# Design review: a nanobody against a cell wall assembly protein

The starting design was a 120-residue nanobody (VHH) that lay against a cell wall assembly protein from Betaproteobacteria, using its framework along with CDR2 and CDR3. All structures and outcomes here were computed rather than measured, and real binding may differ.

Target sequence: MPFDLNERYVAEAEAKLGAVLPASYRSAMMVANGGEIAVGAEDWFLYPILDQSDKRRIARTCNDIVAETKTQAEQANFPSHAVALGNNGAGDQLLFLRAGDAFEPSVYVWSHETGELTRVVVDFGRLERL

Starting design: EVQLVESGGGLVQPGGSLRLSCAASGFTFSKYYLSWVRQAPGKGLEWIGRISTSGSAVYNPSLKSLVTISRDNSKNTLYLQMNSLRAEDTATYYCATALTHPHPDYELYWGQGTTVTVSS

Predicted complex (target, then binder):
């Protein structure tokens, strides 16, 4: 079971990303920071938001959305205005796309093989947490 | 007995460089991701970065390439190279094991820390 998350660490991630995360995602991660999520017929692993409140939380959350986005941005065709939220174990990524100072609420799947970007829901809150 | 022992801390002048070491024993070092974390006096913990089993490192973007993490699996040693040190880099520096995904039964190991003081 993922730990809860103090909002200050959501704000720290937003500052590093340069944009505000969608409200439903912020709320969901504050309750359960990471874990698994259903997208269609597949289970996906969510990256946590880095939680620096104690040693155990740092160790469990250092594969965070900021660090993982930086890693994925090294791949060809990864969208330049994206944050990576999680993966399916095969290299594909869940994304938000940035518009100005905010990420838009729609969730996309990015195919690492083709570079295709497919909207899967219009709001993170519609996805089933597992 | 598992041990992580940091060394290489001490007093250094602003603008200086320092290399910290973390000697590991009692577990299979080459199979663990590792992290550096620091804590300035009176402040909270700050994650510096992590390094994979193969030596690929990812860093806290707020620390801006002033640090380099490396490992030598043949010597069971993790390193932190710090350059252009400033007074705000004064902290206790810890090495720790890192998790690649959450699991409730994971054993986490931390060193006791080594203190770096940046002062003229």
């Amino acid at each position: 079971m993922p730990f809860d998350l103090n909002e200050r660490y959501v704000a720290e991630a937003e500052a590093k990303l340069g944009a505000v995360l969608p409200a439903s995602y912020r709320s969901a991660m504050m309750v359960a920071n990471g874990g698994e999520i259903a997208v269609g017929a597949e289970d996906w692993f969510l990256y946590p938001i880095l939680d620096q409140s104690d040693k155990r939380r740092i160790a469990r959350t250092c594969n965070d959305i900021v660090a993982e986005t930086k890693t994925q941005a090294e791949q060809a065709n990864f969208p330049s205005h994206a944050v990576a939220l999680g993966n399916n174990g095969a290299g594909d990524q869940l994304l938000f796309l940035r518009a100005g100072d905010a990420f838009e609420p729609s969730v996309y799947v990015w195919s690492h093989e083709t570079g295709e970007l497919t909207r899967v829901v219009v709001d993170f809150g519609r996805l089933e947490r597992l | 007995e598992v041990q992580l022992v940091e060394s290489g801390g001490g007093l250094v002048q602003p603008g200086g460089s320092l290399r910290l070491s973390c000697a590991a024993s009692g577990f299979t070092f080459s199979k663990y991701y590792l992290s550096w974390v620091r804590q300035a006096p009176g402040k909270g913990l700050e994650w510096i970065g992590r390094i994979s089993t193969s030596g690929s490192a990812v860093y806290n973007p707020s620390l801006k390439s002033l640090v380099t993490i490396s490992r030598d699996n043949s010597k069971n040693t993790l390193y932190l190279q710090m350059n252009s040190l400033r007074a705000e880099d004064t902290a206790t520096y810890y090495c720790a094991t890192a998790l690649t995904h959450p699991h409730p039964d994971y054993e986490l190991y931390w060193g006791q820390g080594t203190t770096v003081t940046v002062s003229s």

Residues are numbered sequentially along each chain, not by an antibody scheme. The binder's framework residues Val37, Leu45, Trp47 and Trp110 gathered around a target helix carrying Lys55 and Ile58. In CDR3, Leu99 and Leu108 rested on target Arg60 and Ala59, respectively. In CDR2, Arg50 hydrogen-bonded to target Asn63 and the backbone of Cys62, and formed a salt bridge with Glu68.

## 1. Binder position 50

With threonine in place of Arg50, the variant scored below the starting design, which remained the current lead. It could not be placed reliably on the target, so its contacts were unknown. Threonine is short and neutral, and probably could not replace arginine's hydrogen bonds or its salt bridge with target Glu68.

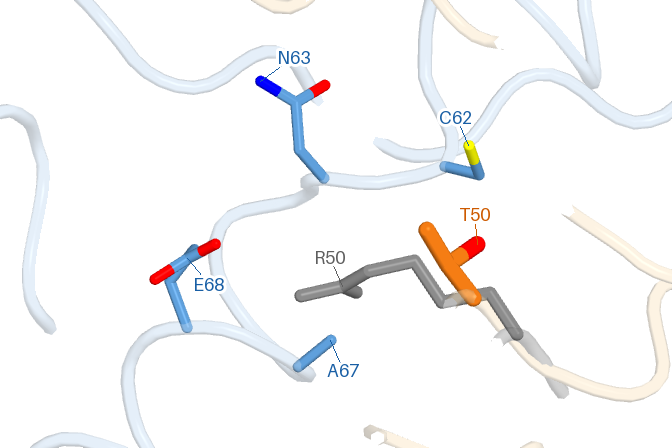
Threonine (orange) in place of binder Arg50 (gray), with target Cys62, Asn63, Ala67 and Glu68 in blue. Each close-up shows one of several predicted models, with close polar atoms joined by dashes; the text follows the consensus of the predictions, so the two can differ.

## 2. Binder position 99

Glutamine in place of Leu99, in CDR3, was predicted to strengthen binding, and this variant became the current lead. Glutamine lay against target Arg60 as leucine had, and gained a backbone-to-backbone hydrogen bond with Ala59. Since that bond did not involve the side chain, the mutation may have helped by letting the loop settle differently.

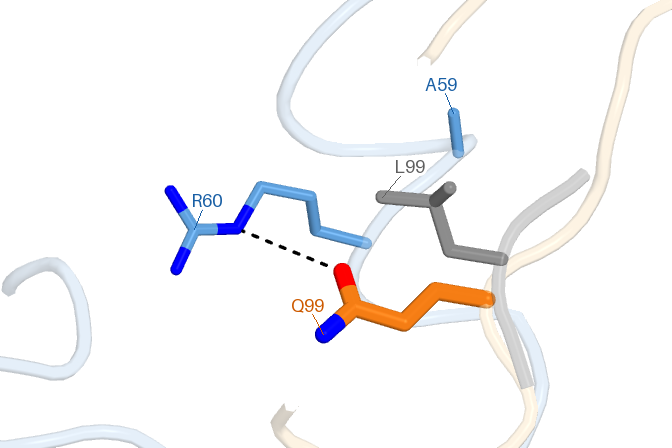
Glutamine in place of binder Leu99, beside target Ala59 and Arg60.

## 3. Binder positions 99 and 102

Proline in place of Gln99, together with glutamate in place of Pro102, left computed binding about the same, and neither was kept. Pro99 touched target Arg60 and Asn63 but lacked the hydrogen bond to Ala59. Glu102 found no stable partner, whereas Pro102 had rested on target Phe45. Binder His101 and Trp110 picked up contacts with target Tyr47 and Ala59, respectively, so gains and losses may have cancelled.

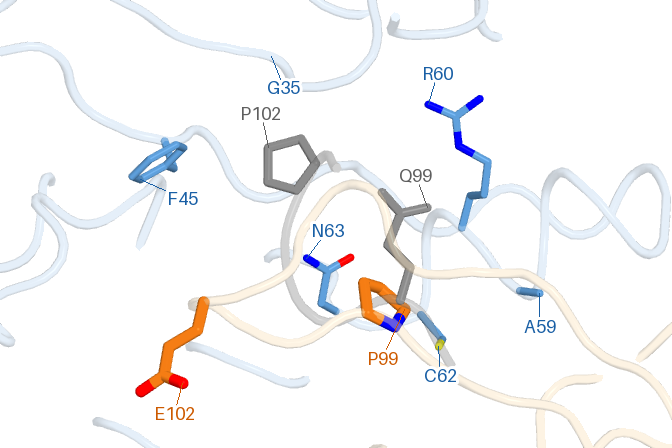
Proline in place of binder Gln99 and glutamate in place of Pro102, with target Phe45, Ala59, Arg60 and Asn63.

## 4. Binder position 56

Lysine in place of Ser56, in CDR2, scored about level with the current lead and was not adopted. Serine had made no lasting contact, while lysine formed a salt bridge with target Glu74. An ion pair at the rim of an interface often barely repays the cost of shedding water and fixing a flexible side chain, which may have been the case here.

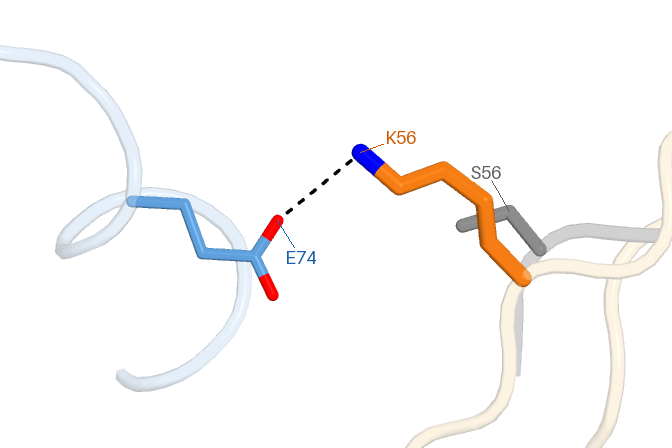
Lysine in place of binder Ser56, with target Glu74.

## 5. Binder position 98

With valine in place of Ala98, computed binding went up, giving a new current lead. Alanine had only grazed target Ala59 and Cys62, whereas valine sat against Cys62 and Asn63; its two extra methyl groups plausibly filled a small gap.

Nearby, binder Tyr33 met target Asn63, and binder Arg50 traded its hydrogen bond to the target's Cys62 backbone for bonds to Asn63 and Thr71. A close approach of like charges, binder Lys64 and target Lys70, also disappeared.

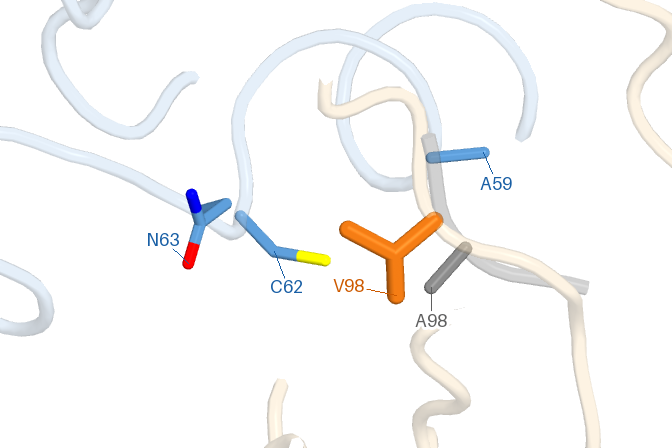
Valine in place of binder Ala98, among target Ala59, Cys62 and Asn63.

## 6. Binder positions 99 and 108

A variant with proline in place of both Gln99 and Leu108 scored above the current lead and replaced it. Position 99 gave up its hydrogen bond to target Ala59 and its packing against Arg60, leaving only light contact with Ala59 and Asn63. Position 108 stayed on target Ala59 and exchanged Arg60 for Arg56. Among other shifts, binder Trp47 reached target Ala67 and binder Val98 reached target Ala59.

Proline restricts the backbone, so the pair may have held CDR3 in a shape that suited the target. Neither mutation could be credited alone.

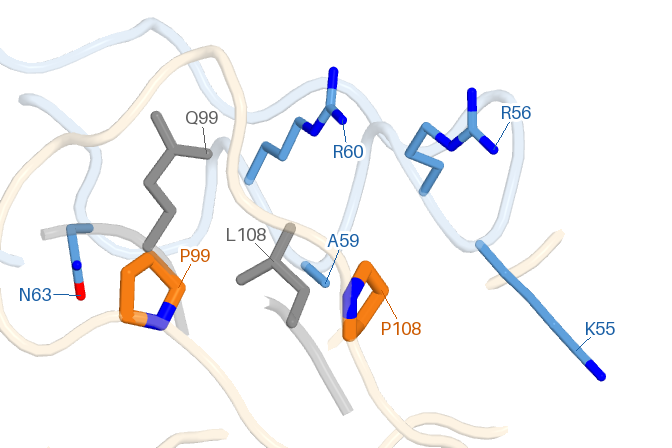
Prolines in place of binder Gln99 and Leu108, with target Arg56, Ala59, Arg60 and Asn63.

## 7. Binder position 106

Arginine in place of Tyr106 was predicted to weaken binding sharply, so tyrosine stayed. The backbone of Tyr106 had hydrogen-bonded to target Arg60, which the new residue hardly reached. Adding a positive charge beside that arginine may have disturbed the loop, as may losing the tyrosine ring. A new salt bridge from binder Asp105 to target Arg60 did not compensate.

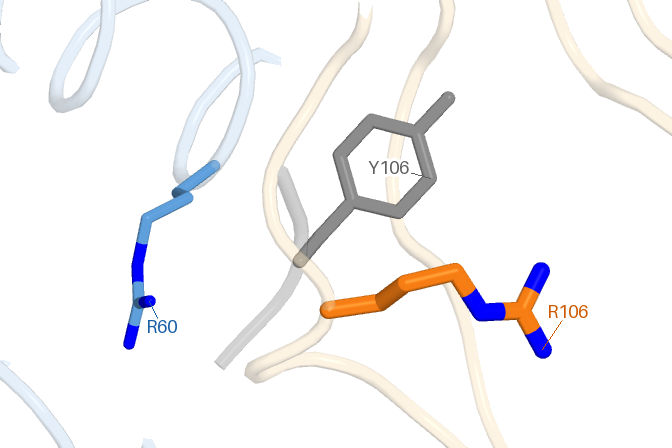
Arginine in place of binder Tyr106, next to target Arg60.

## 8. Binder position 99

Leucine in place of Pro99 restored the starting residue, and computed binding went down. Proline, which was retained, had only brushed target Ala59 and Asn63, and leucine held no consistent contact. Packing was also lost farther away, including binder Trp47 on target Ala67 and binder Pro102 on target Leu46. This suggested that proline's advantage over leucine lay mainly in shaping the loop.

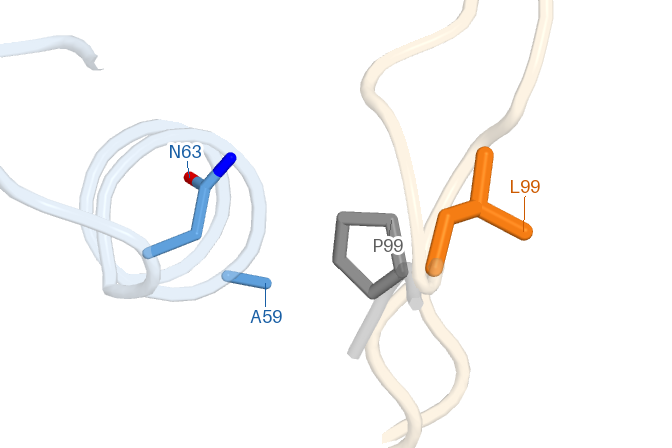
Leucine in place of binder Pro99, with target Ala59 and Asn63.

## 9. Binder position 106

Tryptophan in place of Tyr106 scored far below the current lead and was dropped. The backbone hydrogen bond to target Arg60 survived, so the residue's own contacts did not explain the fall. Binder Pro102, however, came away from target Leu46 and Tyr47. The larger ring may have displaced that part of CDR3; being aromatic was evidently not enough.

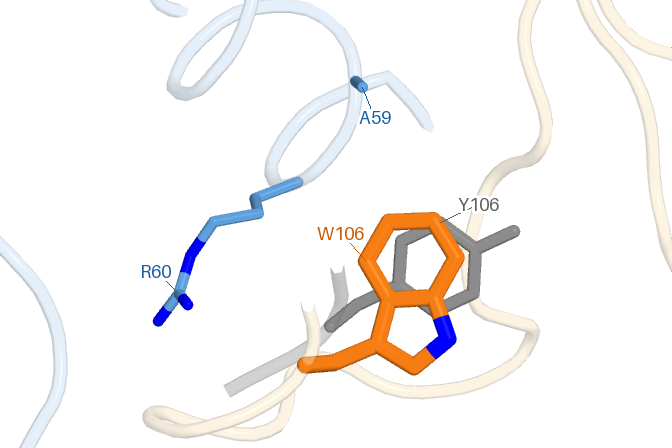
Tryptophan in place of binder Tyr106, near target Ala59 and Arg60.

## 10. Binder position 98

With tyrosine in place of Val98, computed binding went down steeply, and valine was kept. Valine had nestled against target Ala59 and Cys62. Tyrosine lay on Cys62 and Asn63 instead, while binder Arg50 lost its packing on target Asn63 and bonded to Thr71. The ring was probably too large for the space and forced its neighbours to rearrange.

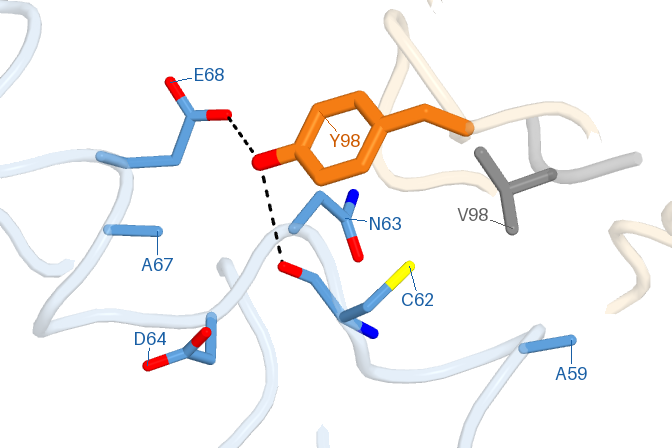
Tyrosine in place of binder Val98, with target Ala59, Cys62, Asn63, Asp64, Ala67 and Glu68.

## 11. Binder position 50

Histidine in place of Arg50 was predicted to weaken binding greatly, leaving the current lead unchanged. Histidine kept contact with target Asn63 and even hydrogen-bonded to it, but the salt bridge with Glu68 was gone. Shorter than arginine and mostly uncharged at neutral pH, it seemed to lack both the reach and the charge for that acidic partner.

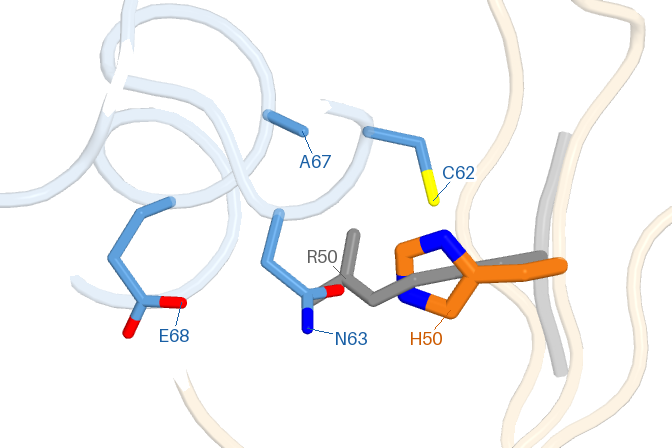
Histidine in place of binder Arg50, facing target Cys62, Asn63, Ala67 and Glu68.

## 12. Binder position 98

Alanine in place of Val98, a return to the starting residue, scored below the current lead and was set aside. Valine's packing on target Ala59 and Cys62 shrank to a glancing contact with Cys62, and binder Pro108 lost target Arg56. With alanine apparently too small and tyrosine too large, this site seemed to select by size.

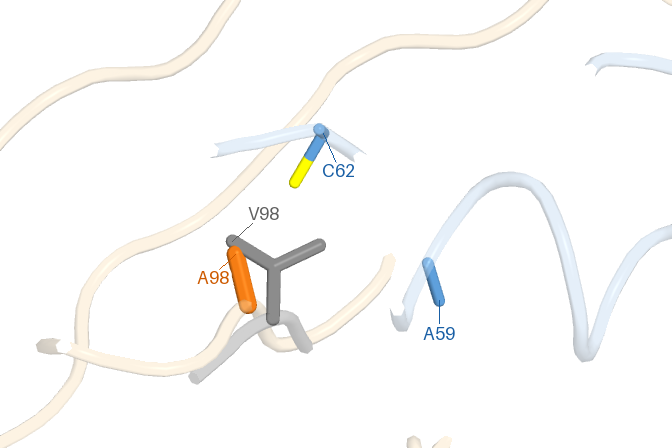
Alanine in place of binder Val98, beside target Ala59 and Cys62.

## 13. Binder positions 50 and 103

Glutamine in place of both Arg50 and His103 sent computed binding down, and the variant was not kept. Gln50 made only faint contact with target Cys62 and Asn63 and had no salt bridge to Glu68. Position 103 skimmed target Arg60 before and after. The lost charge pair was the likelier cause, although this variant alone could not separate the two mutations.

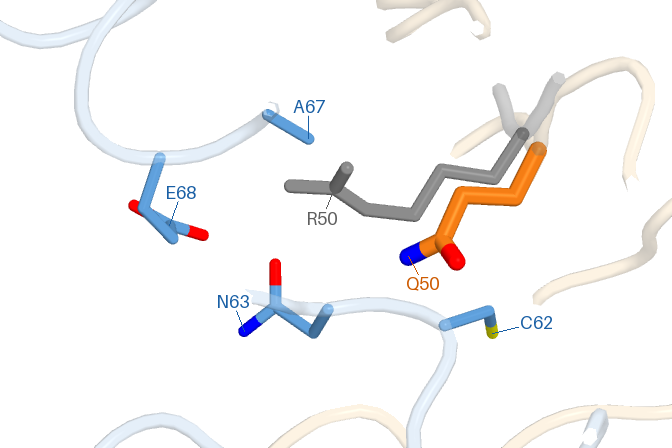
Glutamine in place of binder Arg50, with target Cys62, Asn63, Ala67 and Glu68.

## 14. Binder positions 50 and 104

Combining phenylalanine in place of Arg50 with alanine in place of Pro104 gave a variant that scored far below the current lead and was discarded. Arg50 had paired with target Glu68, while Pro104 had rested on target Pro2 and bonded through its backbone to target Arg60. No dependable arrangement of the new complex emerged, so the loss could not be traced to either mutation.

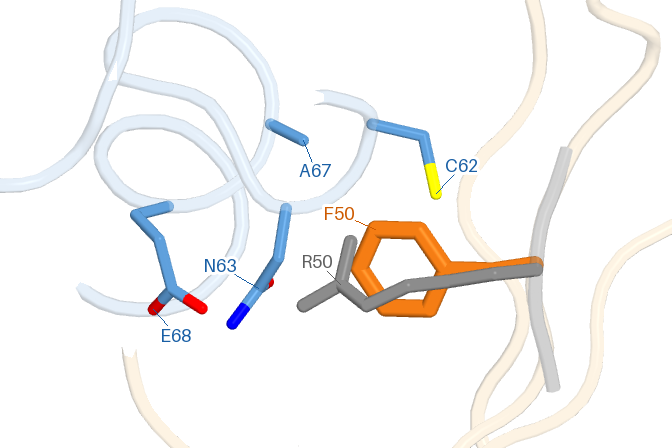
Phenylalanine in place of binder Arg50, with target Cys62, Asn63, Ala67 and Glu68.

## 15. Binder positions 50 and 105

Phenylalanine in place of Arg50, this time with glycine in place of Asp105, was predicted to weaken binding severely; neither was carried forward. The ring lay against target Cys62, Asn63 and Ala67 but offered no charge to Glu68. Asp105 had hydrogen-bonded to the backbone of target Met1 and, through its own backbone, to target Arg60. Glycine lost both bonds and may also have loosened the loop, so either mutation could have contributed.

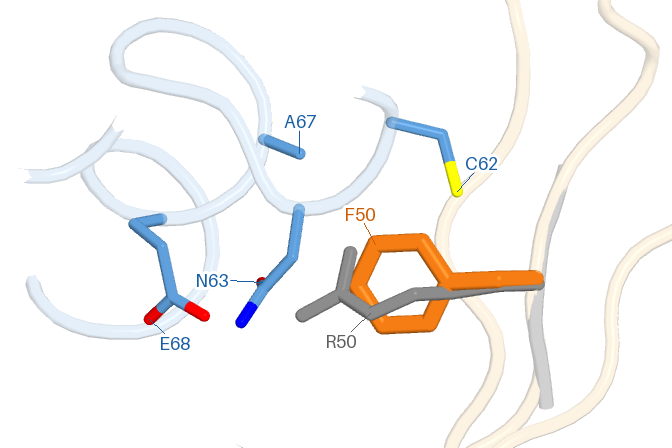
Phenylalanine in place of binder Arg50, near target Cys62, Asn63, Ala67 and Glu68.

## 16. Binder position 103

Glutamine in place of His103, on its own, scored above the current lead and took its place. The contacts did not explain the gain: both residues only skimmed target Arg60, and binder Asp105 lost its hydrogen bond to target Met1. The result did point to the removal of Arg50 as the cause of the decline in variant 13.

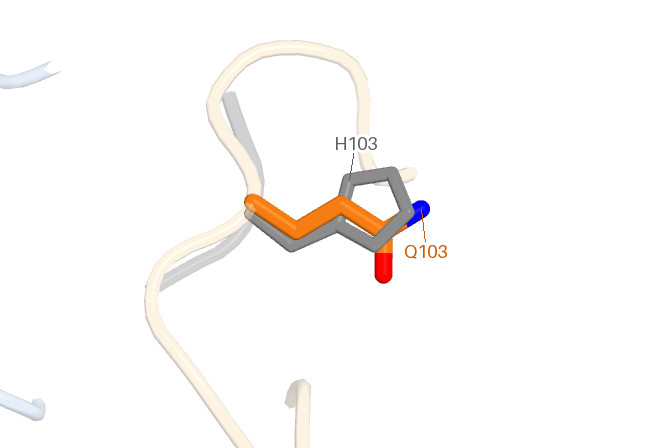
Glutamine in place of binder His103, with no target residue near enough to be drawn.

## 17. Binder position 104

With glutamine in place of Pro104, computed binding went down, so proline remained. Glutamine preserved the contact with target Pro2 and the backbone hydrogen bond to Arg60, and added a contact with Met1. Next door, however, binder Asp105 lost its backbone bond to target Arg60. Proline's rigid ring may have kept this stretch of backbone aligned with the arginine.

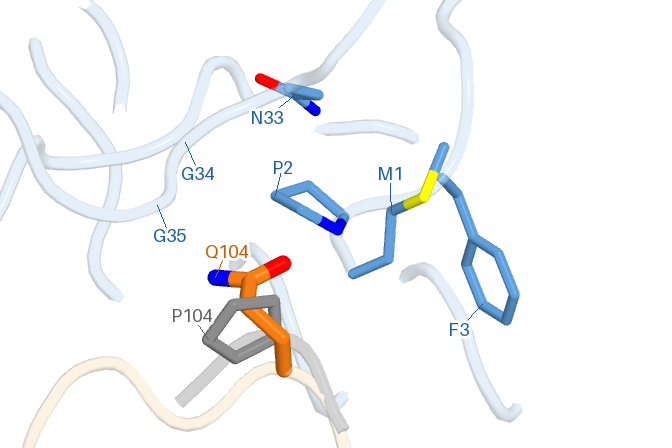
Glutamine in place of binder Pro104, with target Met1, Pro2, Phe3 and Asn33 to Gly35.

## The final design and what the target wants

The best design was variant 16, which scored far above the start and had a confidently predicted interface. It carried valine in place of Ala98, proline in place of Leu99, glutamine in place of His103 and proline in place of Leu108.

Final design: EVQLVESGGGLVQPGGSLRLSCAASGFTFSKYYLSWVRQAPGKGLEWIGRISTSGSAVYNPSLKSLVTISRDNSKNTLYLQMNSLRAEDTATYYCATVPTHPQPDYEPYWGQGTTVTVSS

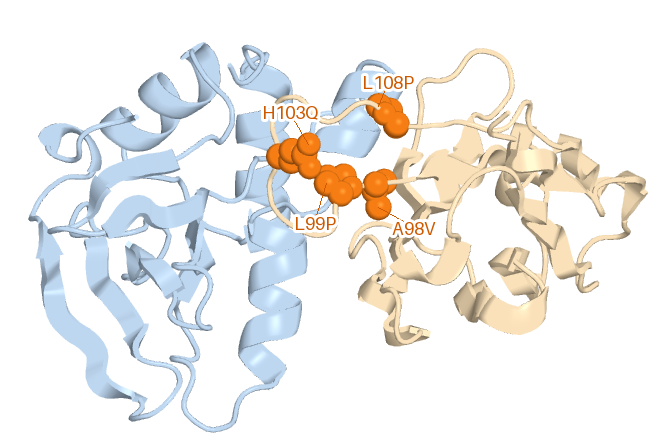
The final complex, with the target in pale blue, the binder in pale orange and the side chains that differ from the start as orange spheres.

In the modelled complex, binder Val37, Leu45, Trp47, Tyr94 and Trp110 formed a hydrophobic and aromatic surface around target Lys55 and Ile58, though none was varied. CDR3 engaged target Arg60 through the backbones of Pro104, Asp105 and Tyr106. Binder Glu107 formed salt bridges with target Arg56 and Arg60, and binder Pro102 covered target Phe45, Leu46 and Tyr47.

On that base, the predictions favored a long, positive side chain at binder position 50 to reach target Glu68, and a compact hydrophobic one at 98 to fit against target Ala59 and Cys62. In the rest of CDR3 they favored tyrosine at 106, glutamine over histidine at 103, and prolines at 99, 104 and 108, the last tested only together with Pro99. They disfavored replacing Arg50, shrinking Val98 or giving it a bulky ring, and putting arginine or tryptophan at 106. An extra salt bridge to target Glu74 brought no predicted gain; close fit and a well-held CDR3 appeared to matter more than added contacts.